User: The target is an HTH hxlR-type domain-containing protein: MSPSIELNKAKQCAGSYVLAINDTMNVVSGKWKLPIIGALFFGKKRFKELERNIPKITPRMLSKELRDLEMNGIVTRTVYDSVPVTVEYELTRSGQSLTKVLDVMVEWGLEHRENIVGKAV
The starting design is a 94-residue minibinder: MTPEEILEELIRRLSEMEEKLTRAIEVLKEAKREYPEAREKLQELEEEVELFRIVIRQQKRLAEETYAKVRVAGPEEKRRYTEAVMRVLGFIPN

In silico complex, binder last:
């Protein structure tokens, strides 16, 4: 019986999505961060494996981006006491959950597109 | 769980991610039209998501190629491919 309350909740939810997208962009902006996350999404990788899996990335850029992702808690770097020393990268739980932001963005965009198309028709 | 079943599940999950990324790219293309003041940032994000999709497609292609080999492999070859699959999934360290 309170349509304006339901509308305000919908507006608050939309504002929260915009804020989450902006926070995601601040963490993952830089061209290469989402592709690195993608390369790690289904398993750990060594540096050379990441380099091979990401088109046109240079080793210098990959190293810089991995440091940024590690500092932001998206990627974990693990050094193994093997001979020779092995270094592996993997997503943290926070890094794996970033794709949920993509899910929300797509859901919002599909609803928005339907509203725009319906109004233009 | 058989190696074939593990690979089938991996391929399914990779396909779901590919579909999500494709829909995200469509949303970003529409958002560029709707919000011209954010066009540059949206373009950068779209390109980044496109690279993400390319990476997922490469992993999917590898899993599909491995699946095709596992299906026709003898028992000894299936053991080797099972180990390779487990390494891709991160259950066995490299």
């Amino acid at each position: 019986m309170s349509p304006s309350i339901e509308l305000n909740k919908a507006k608050q939810c939309a504002g929260s999505y915009v804020l989450a997208i902006n926070d995601t962009m601040n963490v993952v902006s830089g061209k290469w961060k989402l592709p690195i996350i993608g390369a790690l999404f289904f398993g750990k990788k060594r540096f050379k494996e990441l380099e091979r899996n990401i088109p046109k990335i240079t080793p210098r850029m990959l190293s810089k981006e991995l440091r940024d992702l590690e500092m932001n808690g998206i990627v974990t770097r693990t050094v193994y006491d093997s001979v020779p020393v092995t270094v592996e990268y993997e997503l943290t739980r926070s890094g794996q959950s970033l794709t949920k932001v993509l899910d929300v963005m797509v859901e919002w965009g599909l609803e928005h597109r339907e509203n725009i198309v319906g109004k233009a028709v | 769980m058989t190696p074939e079943e593990i690979l089938e599940e991996l391929i399914r999950r990779l396909s779901e991610m590919e579909e999500k990324l494709t829909r995200a790219i469509e949303v970003l293309k529409e958002a560029k039209r709707e919000y011209p003041e954010a066009r540059e940032k949206l373009q950068e994000l779209e390109e980044e998501v496109e690279l993400f999709r390319i990476v997922i497609r490469q992993q999917k292609r590898l899993a599909e190629e491995t699946y095709a080999k596992v299906r026709v492999a003898g028992p000894e070859e299936k053991r080797r491919y099972t180990e390779a699959v487990m390494r891709v999934l991160g259950f066995i360290p490299n």
Where do they meet?

Expert: Mainly along the binder's first two helices. Helix 1 runs from target Phe41 and Phe42 across Thr99, Leu102, Asp103 and Gly109. Helix 2 lies against target Lys31, Leu34, Pro35, Gly38, Ile54 and Pro55. All structures and binding changes here are computed predictions, with no measurement to confirm them.

User: Might the binder's Leu21 to Tyr variant be expected to bind more poorly?

Expert: Yes, poorer binding is expected. Leu21, on helix 1, rests against target Leu102. Tyrosine cannot be placed reliably, but its larger, polar-tipped ring may fit that hydrophobic contact badly. The starting design remains the current lead.

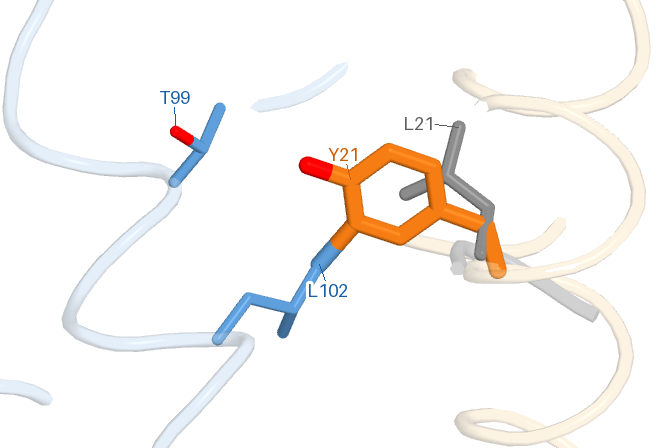
Leu21 to Tyr near target Thr99 and Leu102, with the old side chain gray, the new one orange and target residues blue. The close-ups each come from a single predicted structure, whose polar contacts are dashed; the discussion ignores those that don't recur across predictions.

User: Is Phe52 to His expected to increase affinity?

Expert: No; a decrease is expected. Phe52, on helix 2, sits against target Leu34, Gly38 and Leu102. Histidine's contacts are uncertain, though a smaller, more polar ring probably covers this nonpolar patch less well.

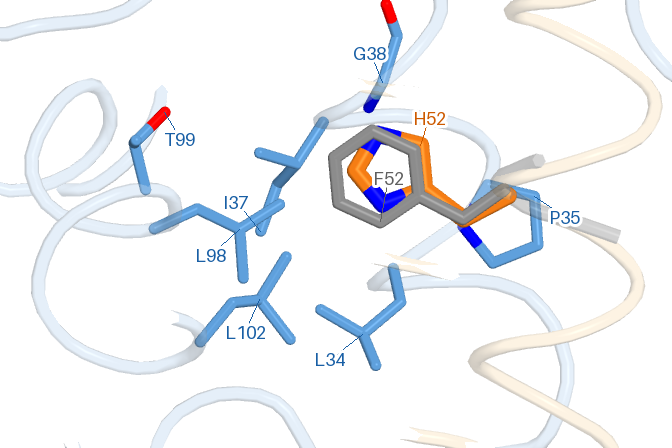
Phe52 to His near target Leu34, Gly38 and Leu102.

User: Assume Leu45 to Arg is introduced. Is binding predicted to drop?

Expert: Yes, it's predicted to drop. Leu45, on helix 2, touches target Met25. There is no dependable structure for the variant, but a charged group is plausibly a poor partner for methionine.

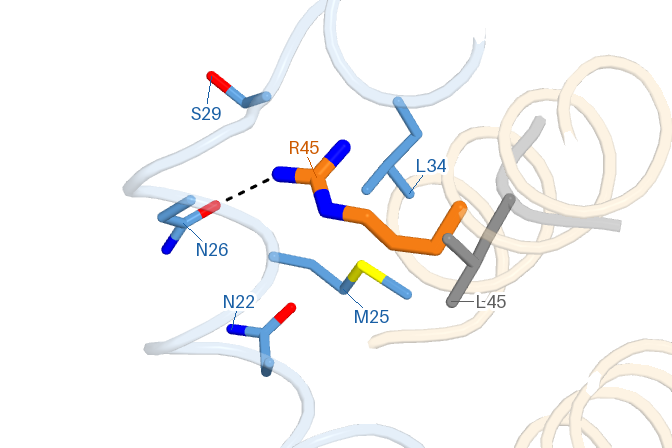
Leu45 to Arg near target Met25, Ser29 and Leu34.

User: True or false: relative to the current lead, Leu45 to Lys would favor binding.

Expert: False; it is predicted to disfavor binding. Lysine's placement is also unclear. Both long, positive side chains fall short of leucine, suggesting that target Met25 prefers a hydrophobic neighbor.

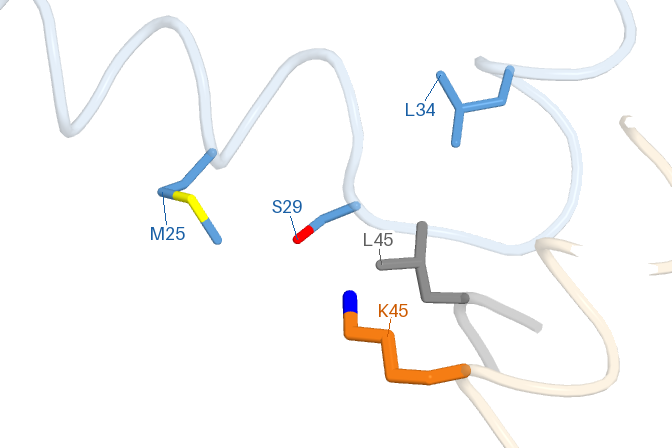
Leu45 to Lys near target Met25, Ser29 and Leu34.

User: True or false: the Phe52 to Tyr variant would outperform the current lead.

Expert: False, it is predicted to underperform. Tyrosine adds only a hydroxyl to the ring facing target Leu34, Gly38 and Leu102. Its geometry is unresolved, but together with histidine it suggests that polarity is unwelcome here.

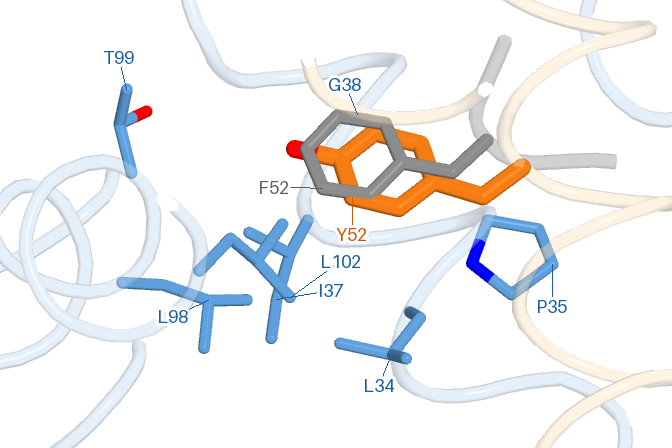
Phe52 to Tyr near target Leu34, Gly38 and Leu102.

User: Might combining Glu34 to Tyr, Tyr35 to Ile, Glu48 to Thr and Gln59 to Thr be expected to weaken binding?

Expert: Yes, weaker binding is expected. Binder Glu34 and Tyr35 only graze the target around His112. Binder Glu48 hydrogen-bonds to the backbone of target Lys33 and Leu34, and Gln59 to that of target Gly38. Threonines may not reach as far, but without a trustworthy structure or separate variants, no one substitution can be blamed.

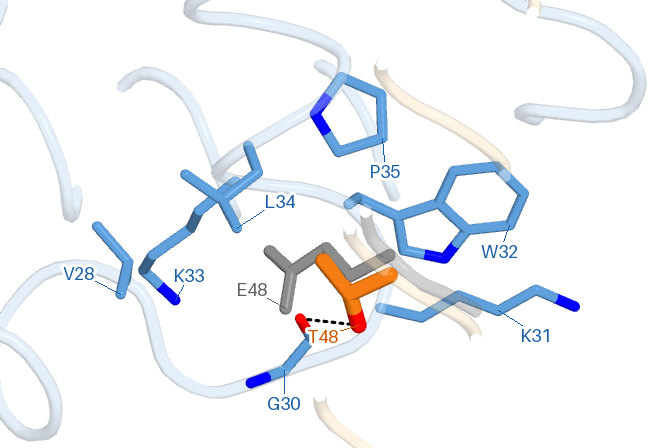
Glu48 to Thr near target Lys31, Lys33, Leu34 and Pro35.

User: Are Glu34 to Gln, Phe52 to Leu and Ile56 to Val together expected to increase affinity?

Expert: No; a decrease is expected. Besides altering the peripheral Glu34, this shrinks two hydrophobic helix 2 residues: Phe52, against target Leu34 and Gly38, and Ile56, against target Phe42. Looser packing is a possible cause, though the new contacts are unknown.

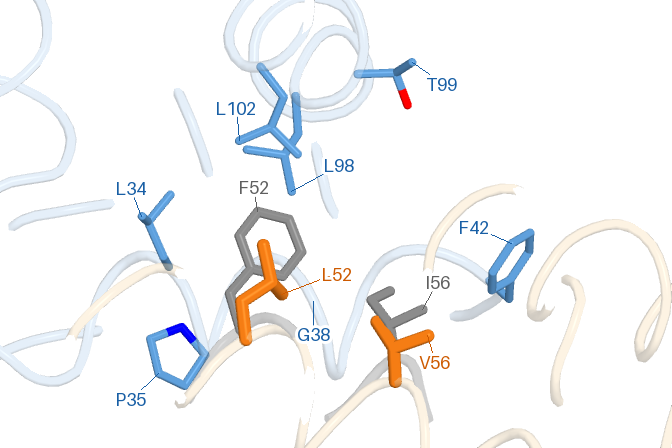
Phe52 to Leu and Ile56 to Val near target Leu34, Gly38, Phe42 and Leu102.

User: Assume Tyr35 to Leu, Val55 to Asn and Leu89 to Val are introduced. Is binding predicted to drop?

Expert: Yes, a drop is predicted. Binder Tyr35 and Leu89 make only glancing contacts, whereas Val55 nestles against target Ala39 and Ile54. Burying a polar amide there could be costly, although that change isn't isolated and the complex is not reliably modelled.

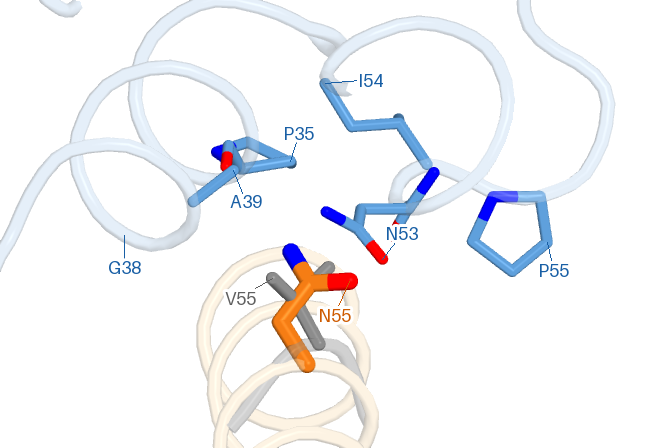
Val55 to Asn near target Ala39 and Ile54.

User: True or false: relative to the current lead, Glu48 to Gly would favor binding.

Expert: True, as predicted, and this variant becomes the current lead. Glutamate lies against target Lys31, Leu34 and Pro35 and hydrogen-bonds to the backbone there; glycine hardly reaches them. Elsewhere, binder Glu30 gains a salt bridge with target Arg113 and binder Glu44 meets target Gly30, while binder Leu10 and Phe52 lose target Phe42 and Leu102, respectively. Removing a bulky, charged side chain may let the helices settle in a way that outweighs its hydrogen bonds.

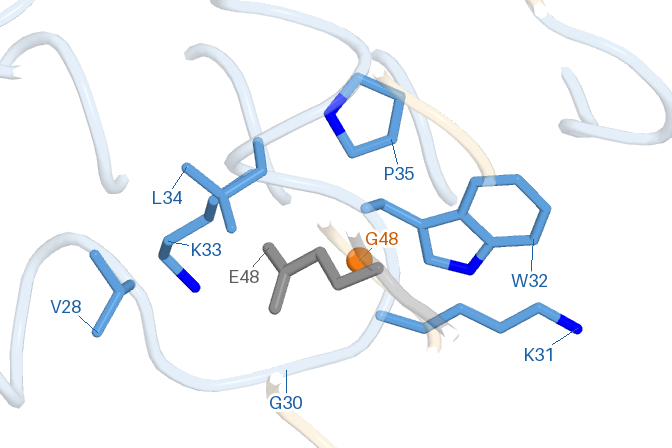
Glu48 to Gly near target Gly30, Lys31, Leu34 and Pro35.

User: True or false: a variant with Val27 to Leu, Tyr35 to Trp and Val55 to Tyr would outperform this new lead.

Expert: False, it is predicted to underperform by a wide margin. Val27 fits against target Met105, Trp108 and Gly109, Tyr35 brushes target Trp108, and Val55 meets target Ala39 and Ile54. All three replacements are larger, so crowding is plausible, but no clear arrangement emerges to show it.

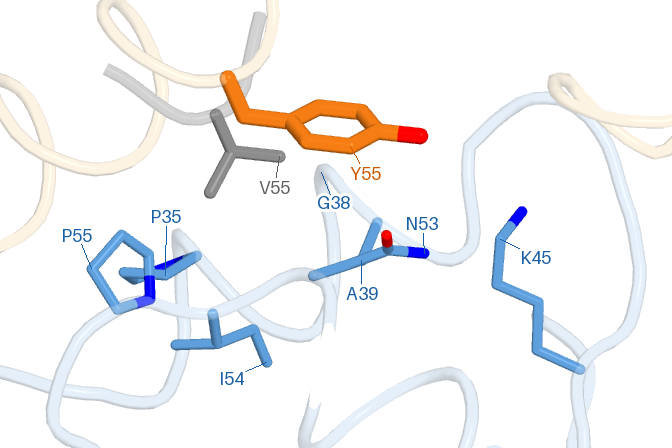
Val55 to Tyr near target Gly38, Ala39 and Ile54.

User: Might a variant with Leu14 to Asp, Leu51 to Phe and Ile56 to Tyr bind more poorly?

Expert: Yes, much poorer binding is expected. Binder Leu14 and Ile56 both contact target Phe42, and Leu51 lies on target Lys31, Trp32 and Pro35. The new contacts are uncertain; a charge beside Phe42, the added aromatic bulk, or both could be responsible.

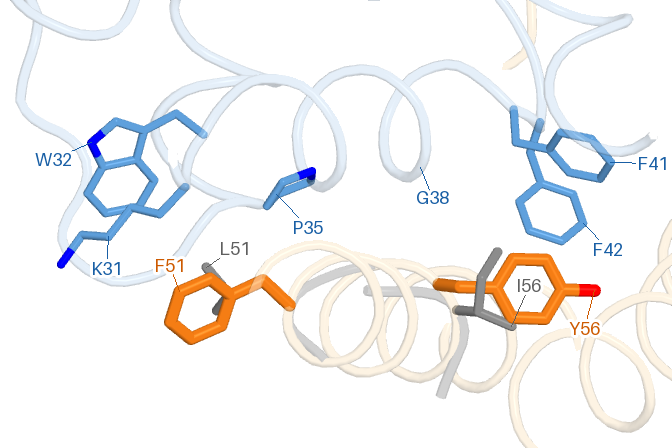
Leu51 to Phe and Ile56 to Tyr near target Trp32, Pro35 and Phe42.

User: Are Arg13 to His, Val27 to Ile and Phe91 to Ser expected to increase affinity?

Expert: No; a decrease is expected. His13 keeps the contact with target Phe42, and Ile27 trades target Trp108 for Val106. In a binder loop, Ser91 only skims target Phe42, which phenylalanine leans on. The salt bridge to target Arg113 also goes, as does binder Lys20's contact with target Leu102. Any of these changes might contribute.

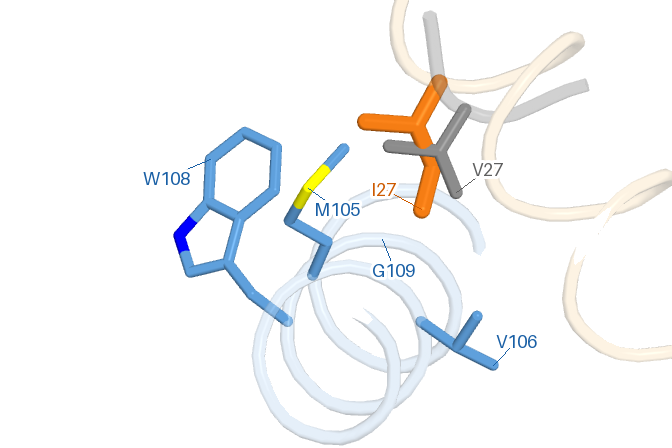
Val27 to Ile near target Met105, Val106, Trp108 and Gly109.

User: Assume Ala63 to Ile is introduced. Is binding predicted to drop?

Expert: Yes, it's predicted to drop. Neither residue at this helix 2 position touches the target consistently, so direct contacts don't explain it. Binder Ile56 loses target Phe42, hinting at an indirect shift.

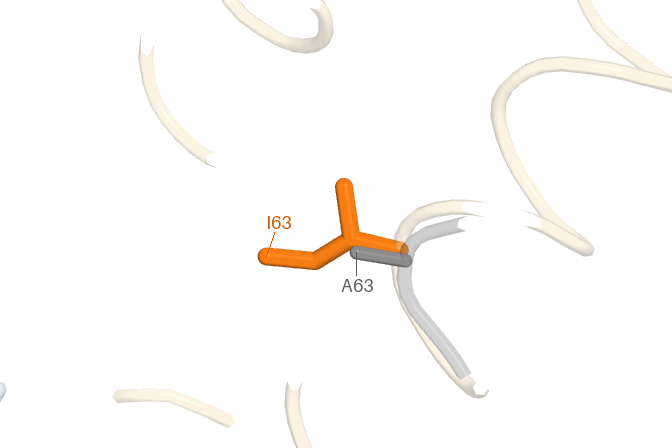
Ala63 to Ile, with no target residue close enough to be drawn.

User: True or false: Leu14 to Ala, Glu30 to Val and Phe91 to Met together would favor binding.

Expert: True; the predicted gain is large, and this becomes the current lead. Ala14 and Met91 both keep contact with target Phe42. Val30 replaces the salt bridge to target Arg113 with packing, perhaps along arginine's hydrocarbon stem. Binder Leu10, Glu34 and Val55 pick up target Phe42, Ile116 and Gly38, respectively, while binder Lys20 loses target Leu102 and binder Ile56 loses target Phe42. The interface may seat better overall, but the credit belongs to the set.

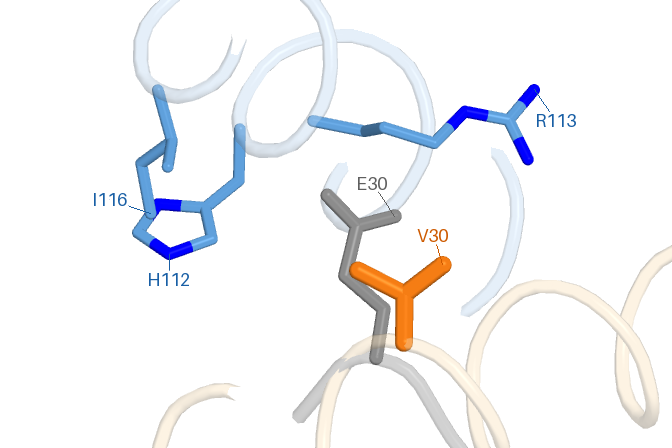
Glu30 to Val near target His112, Arg113 and Ile116.

User: True or false: a variant with Leu21 to Trp, Val27 to Ser and Tyr35 to Leu would outperform that lead.

Expert: False, it is predicted to fall far short. Trp21 engages target Leu102 and Val106, where leucine only grazes Leu102, and binder Ile56 gains target Gly38. However, Ser27 gives up valine's fit against target Gly109, Leu35 loses tyrosine's hydrogen bond and packing with target His112, and binder Glu34 leaves target Ile116. The far end of helix 1 seems to loosen.

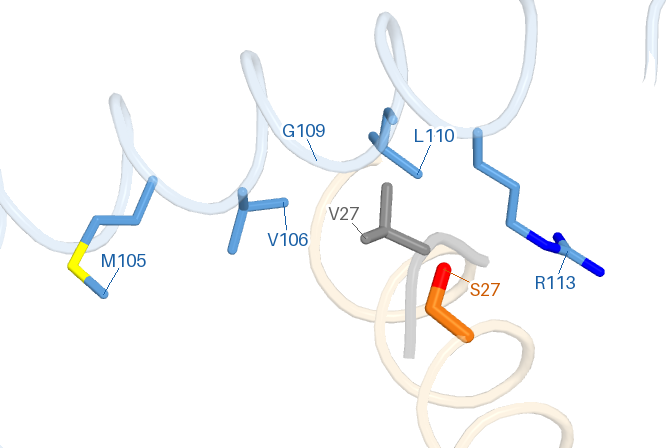
Val27 to Ser near target Gly109, Leu110 and Arg113.

User: Might a variant with Glu34 to Val, Gly48 to Ser, Ile54 to Val and Ala63 to Ile bind more poorly?

Expert: No; it is expected to bind better, and it becomes the current lead. Ser48 touches target Lys31 and hydrogen-bonds to the backbone of target Gly30 and Lys31, which may suit a spot with little room. Val34 retains target Ile116, Val54 mostly withdraws from target Pro55, and binder Leu51 loses target Lys31. Ile63 now reaches target Phe42. Since it is unfavorable alone in an earlier lead, either its effect depends on its surroundings or the other substitutions outweigh it.

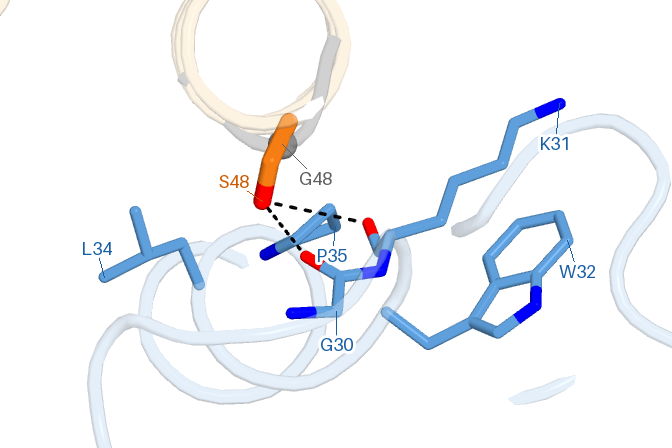
Gly48 to Ser near target Gly30 and Lys31.

User: Is Leu51 to Val expected to increase affinity?

Expert: No; essentially no change is expected, so the lead keeps leucine. Leu51 spans target Trp32, Pro35 and Pro55, whereas valine holds only Pro35, and binder Tyr35 stops packing against target His112. The contacts don't explain why these losses are tolerated.

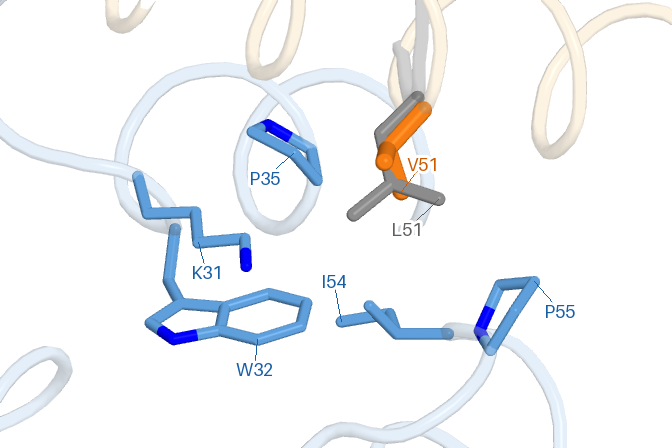
Leu51 to Val near target Trp32, Pro35 and Pro55.

User: Assume Val30 to Ser, Leu51 to Met and Leu89 to Phe are introduced. Is binding predicted to drop?

Expert: Yes, it's predicted to drop sharply. Ser30 adds a hydrogen bond to target Arg113, but Met51 loses target Trp32. On helix 3, Phe89 keeps leucine's contact with target Phe42 and backbone bond with Gly43, yet loses the hydrogen bond to target Lys45. Binder Gly90 also loses its backbone bond with target Lys44, and binder Met91 leaves target Phe42. The larger ring may disturb this pairing with the target's loop, though its effect isn't isolated.

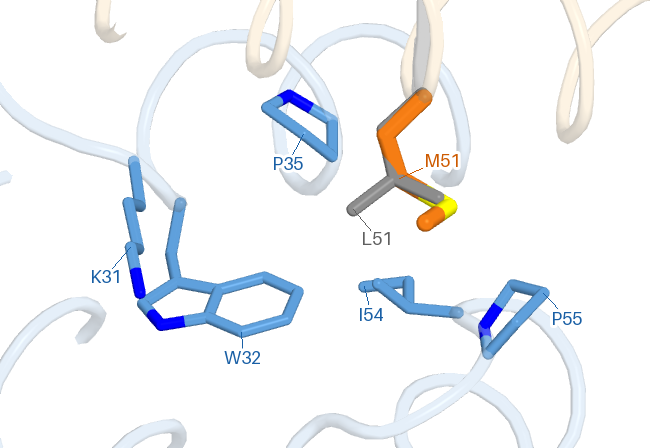
Leu51 to Met near target Trp32, Pro35 and Pro55.

User: Which design ranks best overall?

Expert: The lead with this sequence: MTPEEILEELIRRASEMEEKLTRAIEVLKVAKRVYPEAREKLQELEESVELFRVVIRQQKRLIEETYAKVRVAGPEEKRRYTEAVMRVLGMIPN
It carries Leu14 to Ala, Glu30 to Val, Glu34 to Val, Glu48 to Ser, Ile54 to Val, Ala63 to Ile and Phe91 to Met. It is predicted to bind far better than the start, with a confidently modelled interface.

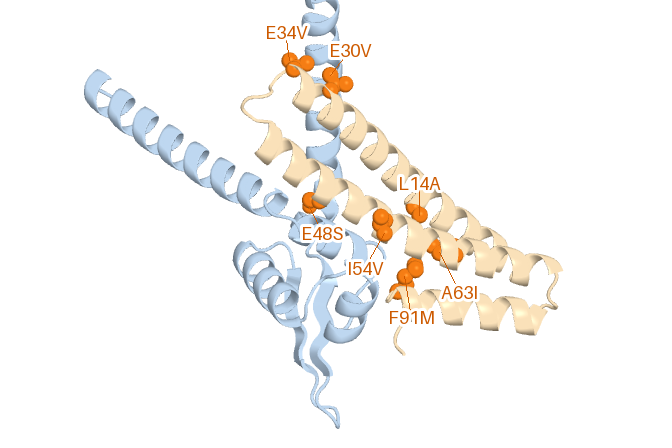
The final complex, with the target pale blue, the binder pale orange and side chains that differ from the start as orange spheres.

User: What does this target want from a binder?

Expert: The predictions favor a largely nonpolar cradle for target Phe42, including binder Leu10, Ala14, Ile63, Leu89 and Met91. On helix 2, they favor Phe52 and Val55 over target Leu34, Gly38 and Ala39, leucine over a positive residue at 45, and a small glycine or serine at 48; position 51 accepts leucine or valine. On helix 1, the best design keeps Leu21 and sets valines at 27, 30 and 34 against target Gly109, Arg113 and Ile116.

Polar contacts complete that interface: binder Lys20 with target Asp103, Tyr35 with target His112, Ser48 and Gln59 with the target's backbone, and the binder's backbone at 89 and 90 with target Gly43 through Lys45.

The clearest things to avoid are polar rings at binder positions 21 and 52, positive charge at 45 and glutamate at 48. Less certainly, because they come only in combinations, the predictions also disfavor charge at 14, replacing the valines at 27 or 55, and aromatic bulk at 51, 56 or 89.